Student: The target is a DUF4946 domain-containing protein from Pseudomonas: MRGWSRLGVALLGMGAAFVAWSADEGVVSWPAGWQVSRSPEAPTDDVPLVRERGVKLAADGTQVLVMEVTRSRLAASHDVDMQRVILQMRKSLQIDFLRQGLQAACSKPKDATLGGLAAVELICSVSQNGNEVLKQVLQVAVGKEAAYSLSYASPAAQYQEQKADIEAVKSALKLQ

The starting design is a 78-residue minibinder: MSSLKNLSFEEIFDRMFFGVKSKEGLHELSREEIIAALRAAGDNDDEDIEDFLKVLLANPKPPGLHLAFYKLLKLVSR

In silico complex, binder last:
């Protein structure tokens, strides 16, 4: 085997090249220019999650949109009540904001789609001292062997400008 | 609840997804205050409120949205 390559890659060890192509566990094809991270936490029997986060920056370097997608294993052959799950997540959001001195006003769940899956969605308006400071959206979907969550947030003043990029990320989702 | 500091957008998002490291700087809410806040926000299903309180009280720090999602999936997944 002539592992020789002139494409600017030096082969310094055995087997490293095969590991690089096997990372198809990605859930999103992120837009160019976003700061992307994935949880480095390896899955265990008790932590079966994939988390990917994308951060969009404005031209001045400030953050204007954060999006995070998770994948969690499901036990085979059980039903998930997505509306009940997202309502419990809504409670967690509202109480966590209230503990921080913020007030969240969240919508009722609505039917949605996420990566071709049936989903439920809600949106929250978060206020500080009577002024809206951010909008946050939650979505939950159930696939064949996994449950998915999407959460994204933007400073309230820039939220409307982010909608096209939000849709682009949602269209680039790779769910099962 | 008069002295909470303003949080940056990134700090708010990180707390929602990774939880907080300590209770320092958080308002302490009683069970009754939590229930009242949830009902004022439109959550009026008593069984769901009780299930939420069981999860909340089992976690001495706010667990973050991702961990809450995972715990709630396990609760409703049979």
């Amino acid at each position: 085997m002539r592992g020789w390559s002139r494409l600017g890659v030096a082969l310094l060890g055995m087997g490293a090249a095969f590991v690089a192509w096997s990372a198809d566990e990605g859930v999103v094809s992120w837009p160019a220019g976003w700061q992307v991270s994935r949880s480095p936490e390896a899955p265990t029997d008790d932590v079966p999650l994939v988390r990917e986060r994308g951060v969009k920056l404005a031209a001045d370097g400030t953050q204007v949109l954060v999006m995070e997608v998770t994948r969690s294993r499901l036990a085979a052959s059980h039903d998930v009540d997505m509306q009940r799950v997202i309502l419990q997540m809504r409670k967690s959001l509202q109480i966590d904001f209230l503990r921080q001195g913020l007030q969240a006003a969240c919508s009722k769940p609505k039917d949605a789609t996420l990566g071709g899956l049936a989903a439920v969605e809600l949106i929250c308006s978060v206020s500080q001292n009577g002024n809206e400071v951010l909008k946050q959206v939650l979505q939950v979907a159930v696939g064949k062997e996994a449950a998915y969550s999407l959460s994204y947030a933007s400073p309230a003043a820039q939220y409307q400008e982010q909608k096209a990029d939000i849709e682009a990320v949602k269209s680039a989702l790779k769910l099962q | 609840m008069s002295s909470l500091k303003n949080l940056s957008f990134e700090e708010i998002f990180d707390r929602m997804f990774f939880g907080v490291k300590s209770k320092e700087g958080l308002h302490e809410l009683s069970r009754e205050e939590i229930i009242a806040a949830l009902r004022a926000a439109g959550d009026n299903d008593d069984e769901d409120i009780e299930d939420f309180l069981k999860v909340l009280l089992a976690n001495p720090k706010p667990p973050g949205l991702h961990l809450a999602f995972y715990k709630l999936l396990k609760l409703v997944s049979r």

How does it sit?

Tutor: Its first helix lays F9, F13 and F17 on the target's strands. Its middle follows the target helix bearing K91, I95 and R99, while its fourth helix sets F69 between that helix and the strands. All structures and binding effects here are computed, not measured.

Student: Binder L38, in helix 2, rests on target K91 and I95. Does L38F weaken binding?

Tutor: Yes, it is predicted to. Phenylalanine touches the same pair, so the contacts don't explain the drop; perhaps the ring fits less comfortably.

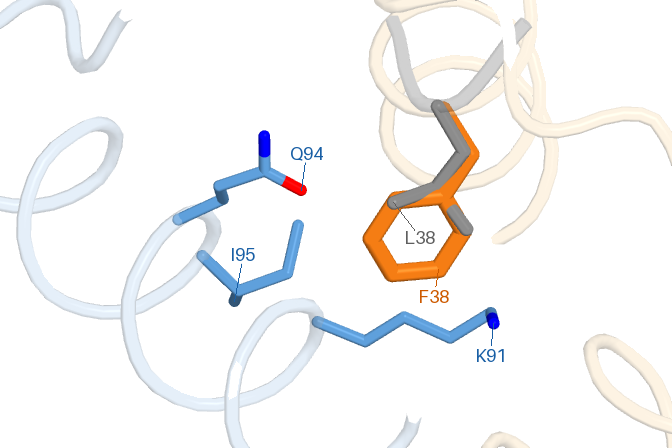
L38F beside target K91 and I95, with the old side chain gray, the new one orange and target residues blue. The close-ups each come from a single predicted structure, whose polar contacts are dashed; some don't hold up in repeat predictions, and the text doesn't count them.

Student: Binder M16 touches target L93, D96 and F97, Y70 touches target D46, and L75 has no steady partner. Does the M16Q, Y70K, L75M mutant enhance binding?

Tutor: No, predicted binding is about unaltered. Q16 keeps only target F97, K70 adds a hydrogen bond to target V47's backbone, and M75 stays unengaged. Loss and gain may cancel.

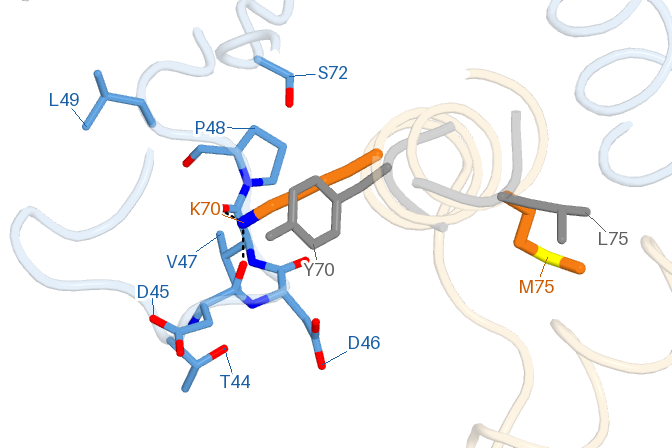
Y70K and L75M, with target D46, V47 and P48.

Student: Binder loop residue D43 forms salt bridges with target R90 and K91, and F69 nestles among target V85, M89, V140 and A147 to S149. Is D43G with F69I an upgrade?

Tutor: No, a large predicted downgrade. G43 offers just a backbone hydrogen bond to target R90, and I69 reaches only target M89. Lost charge pairing and an underfilled pocket could both contribute.

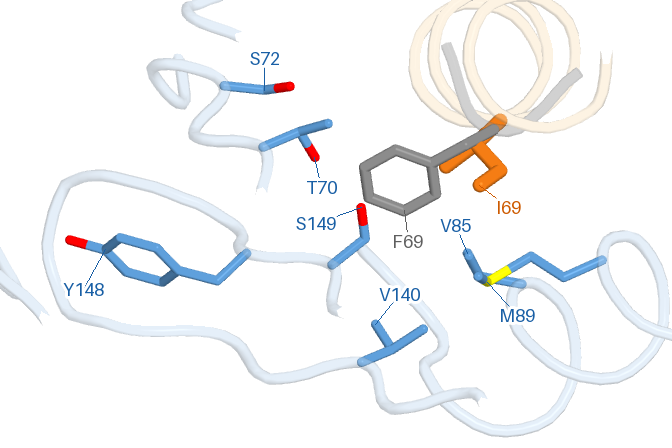
F69I among target V85, M89, V140 and S149.

Student: Binder loop residues L26 and P62 lean on target R99, while I49 in helix 3 grazes target K91. How would binding shift with L26T, I49W and P62I?

Tutor: It would likely weaken sharply. The mutant cannot be placed reliably, so its contacts are unknown. Reshaped loops or tryptophan's bulk might disturb the fold.

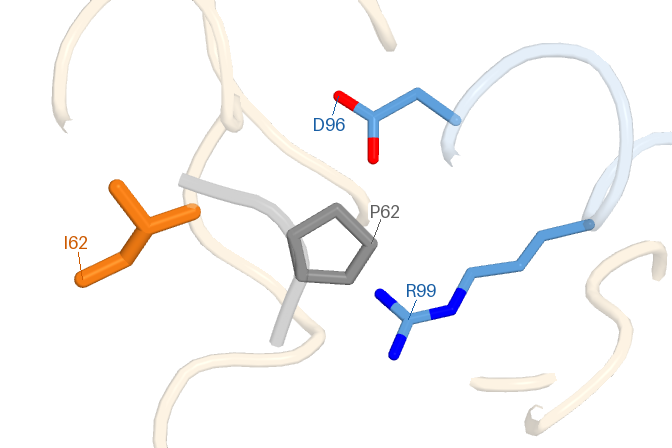
P62I laid onto the baseline's pose, near target D96 and R99.

Student: In helix 1, binder D14 pairs with target R53 and F18 lies against target R51 and R53; loop residue G42 skims target R90. Does binding rise after D14W, F18E and G42Y?

Tutor: No, it falls steeply in the prediction, with no trustworthy pose to explain why. Removing a salt bridge or replacing a flexible glycine might be costly.

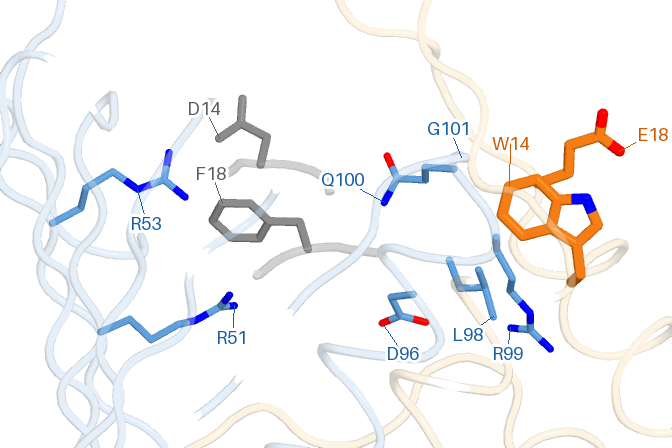
F18E and D14W laid onto the baseline's pose, with target R51, R53 and R99.

Student: Back to binder L38, against target K91 and I95. Does L38Q weaken binding?

Tutor: Yes, predicted binding drops greatly, and the placement becomes uncertain. Together with L38F, this suggests the position needs a nonpolar side chain of moderate size.

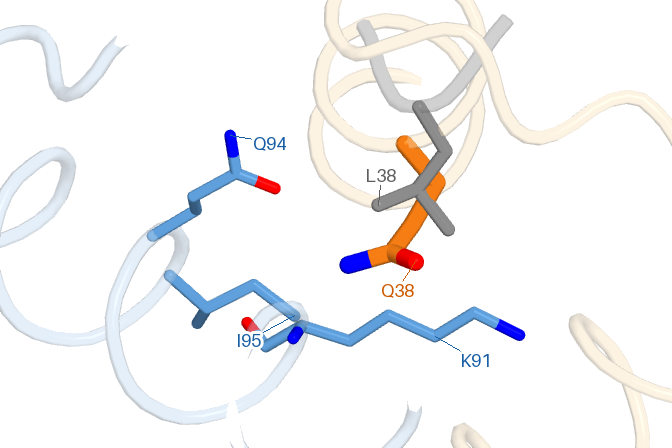
L38Q with target K91, Q94 and I95.

Student: Binder loop residue H27 touches target R99 and Q100, bonding backbone to backbone with the former. A68, in helix 4, brushes target S92. Does the H27I, A68M mutant enhance binding?

Tutor: Yes, it enhances modelled binding and replaces the start as the baseline. I27 keeps the backbone bond, M68 lightly meets target M89 and S92, and binder L65 gains target L93. Better nonpolar packing may help, though neither mutation is tested alone.

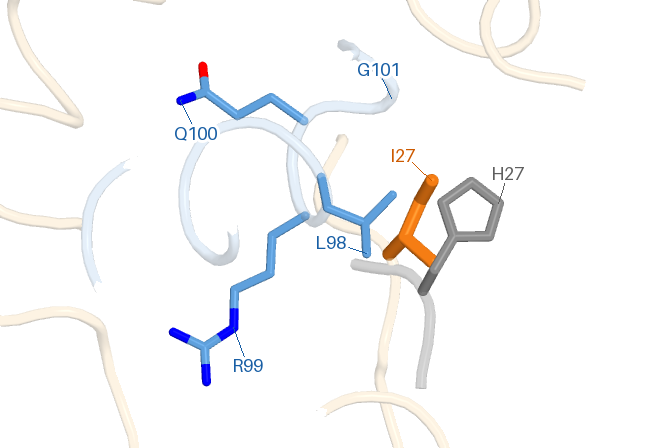
H27I beside target L98, R99 and Q100.

Student: Binder E10, in helix 1, now only grazes target Q63, and M68 has those light contacts. Is E10A with M68L an upgrade?

Tutor: No, a computed downgrade. A10 skims target R53 and Q63, and L68 actually sits more firmly on target M89 and S92, so the contacts offer no clear cause.

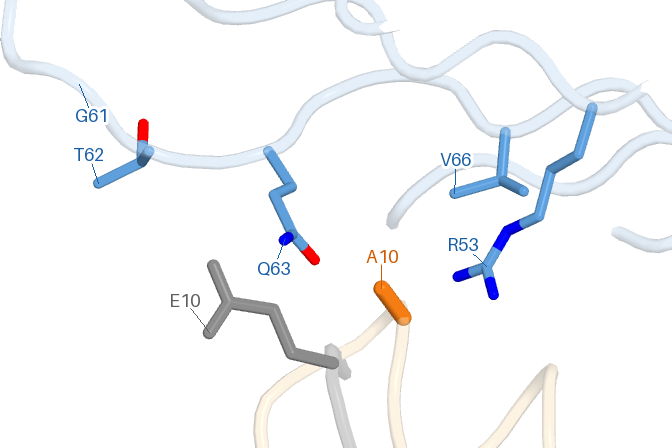
E10A near target R53, Q63 and V66.

Student: Binder L56, in helix 3, just reaches target I95 and R99. How would binding shift with L56Y?

Tutor: It would probably not shift. Tyrosine lies against target I95 and D96 and hydrogen-bonds to D96 and R99. Those bonds may merely repay the cost of displacing water. The baseline keeps leucine.

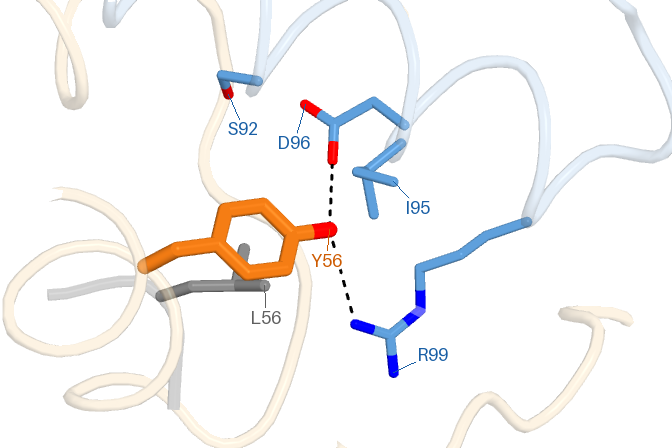
L56Y with target I95, D96 and R99.

Student: Binder F18 covers target R51 and R53. Tell me whether binding rises after F18N.

Tutor: Yes, predicted binding rises, and N18 joins the baseline. It hydrogen-bonds to target R53, although binder D14 loses its salt bridge there. A small polar partner may suit these arginines better than a ring.

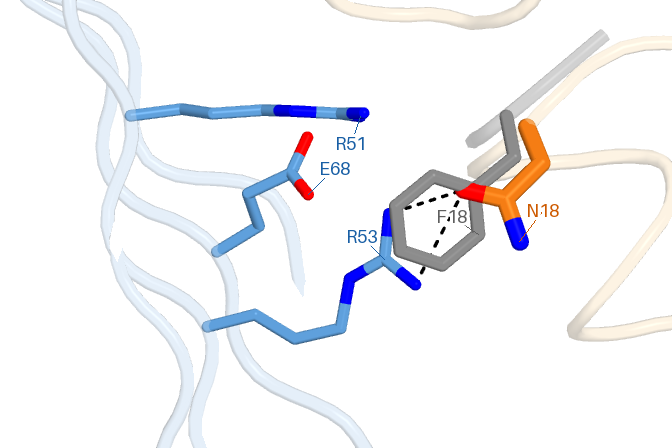
F18N beside target R51, R53 and E68.

Student: Binder M16 now contacts target F97 and Q136, and binder S77, near the chain's end, brushes target V80. Do M16F and S77V weaken binding?

Tutor: Yes, they are expected to. F16 adds target L93, while V77 makes only glancing contacts. A rigid ring may fit less well than methionine, but the cause is unresolved.

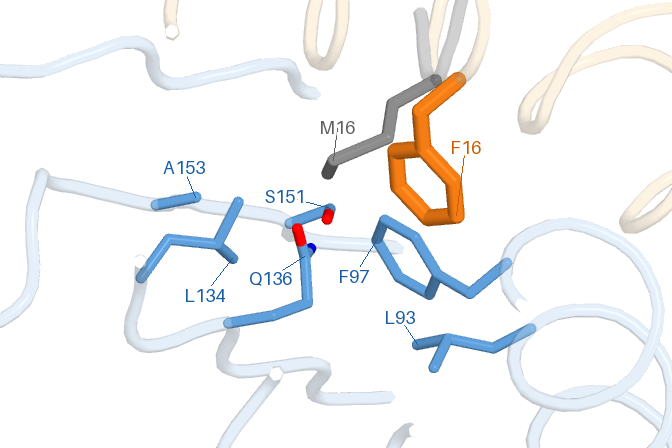
M16F among target L93, F97 and Q136.

Student: Binder D43 pairs with target R90 and K91, and the backbone of loop residue P60 bonds to target R99. Does the D43E, P60N mutant enhance binding?

Tutor: No, computed binding is essentially unaltered. E43 keeps both salt bridges, while N60 only grazes target R99. Charge probably matters more than length at binder position 43.

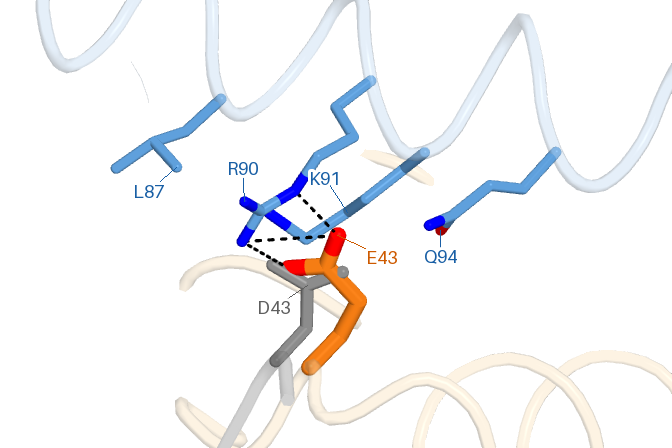
D43E beside target R90 and K91.

Student: Binder F9 now rests on target V133 and P155, L56 on target I95, and V76, in helix 4, on target R84 and V85. Is combining F9H, L56Y and V76Y an upgrade?

Tutor: Yes, a predicted upgrade, and all three enter the baseline. H9 hydrogen-bonds to target V133's backbone, and Y56 to target D96 and R99. Y76 adds packing and a hydrogen bond with target Q88, plus a backbone bond with target D81. Rings with polar groups may suit these sites. L56Y alone makes little difference on an earlier baseline, hinting that the other mutations or the combination matter.

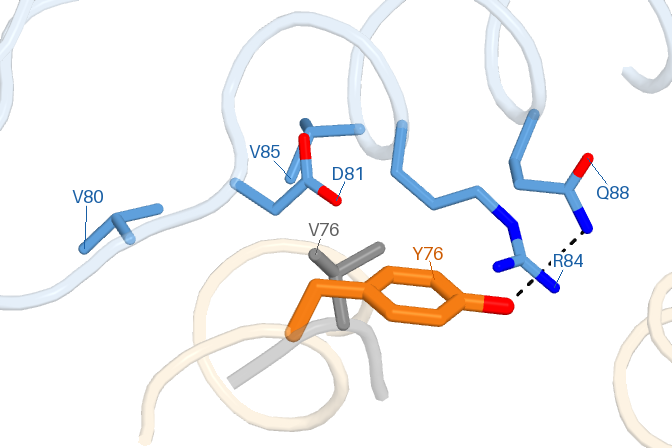
V76Y with target D81, R84, V85 and Q88.

Student: Binder H9 has that bond to target V133, loop residue V20 skims target Q100, and M68 now presses on target M89, S92 and L93. How would binding shift with H9F, V20A and M68L?

Tutor: It would likely weaken. F9 touches target V133 and P155 without the hydrogen bond, A20 has no lasting contact, and L68 misses target L93. Any of these could matter, though both mutants carrying M68L fare worse.

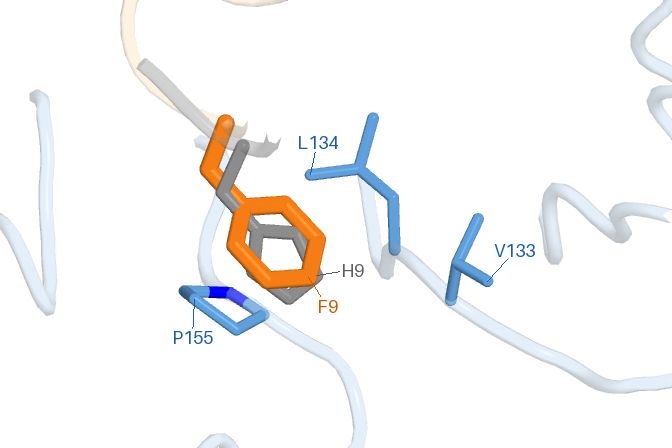
H9F beside target V133, L134 and P155.

Student: Binder F17 spreads over target R53, V66, E68 and S151 to A153, and its backbone bonds to target R51 and R53. Does binding rise after F17G?

Tutor: No, it is predicted to fall. G17 merely brushes target D96. Glycine removes the ring that covers the strands and may also loosen helix 1.

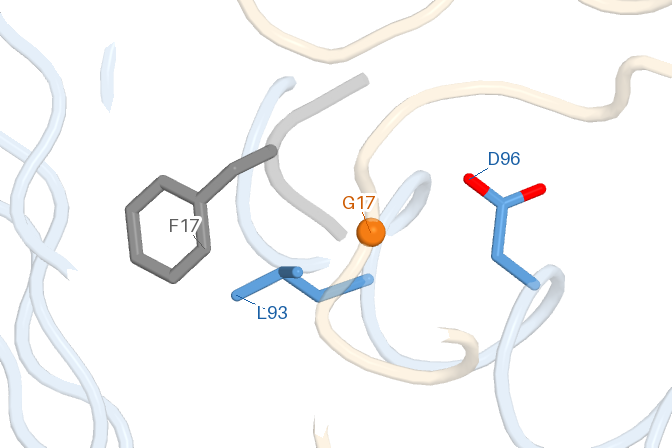
F17G, with the old binder laid onto the new pose, near target L93 and D96.

Student: Which design comes out best, and what does this target want?

Tutor: The best carries F9H, F18N, H27I, L56Y, A68M and V76Y. Its modelled interface is confident, and it is predicted to bind far better than the start: MSSLKNLSHEEIFDRMFNGVKSKEGLIELSREEIIAALRAAGDNDDEDIEDFLKVYLANPKPPGLHLMFYKLLKLYSR

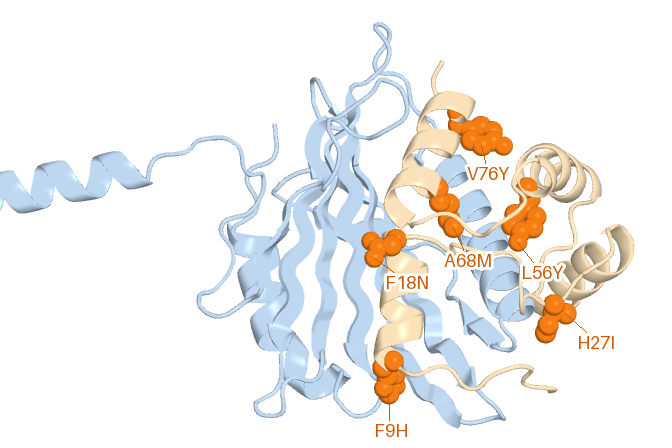
The final complex, with the target pale blue, the binder pale orange and side chains that differ from the start as orange spheres.

Tutor: The predictions favor nonpolar anchors on the binder: an aromatic F17 across the strands, leucine at 38 against target K91 and I95, and probably F69 in its pocket. Around them they favor a small polar residue at 18 facing the target's arginines.

Less certainly, since these mutations come in groups, they favor an acid at 43, isoleucine at 27, methionine at 68 and hydrogen-bonding rings at 9 and 76, with tyrosine accepted at 56. They argue against shrinking the aromatic anchors, making 38 polar or bulkier, and possibly disturbing the loops around target R99. Extra contacts alone do not ensure better predicted binding.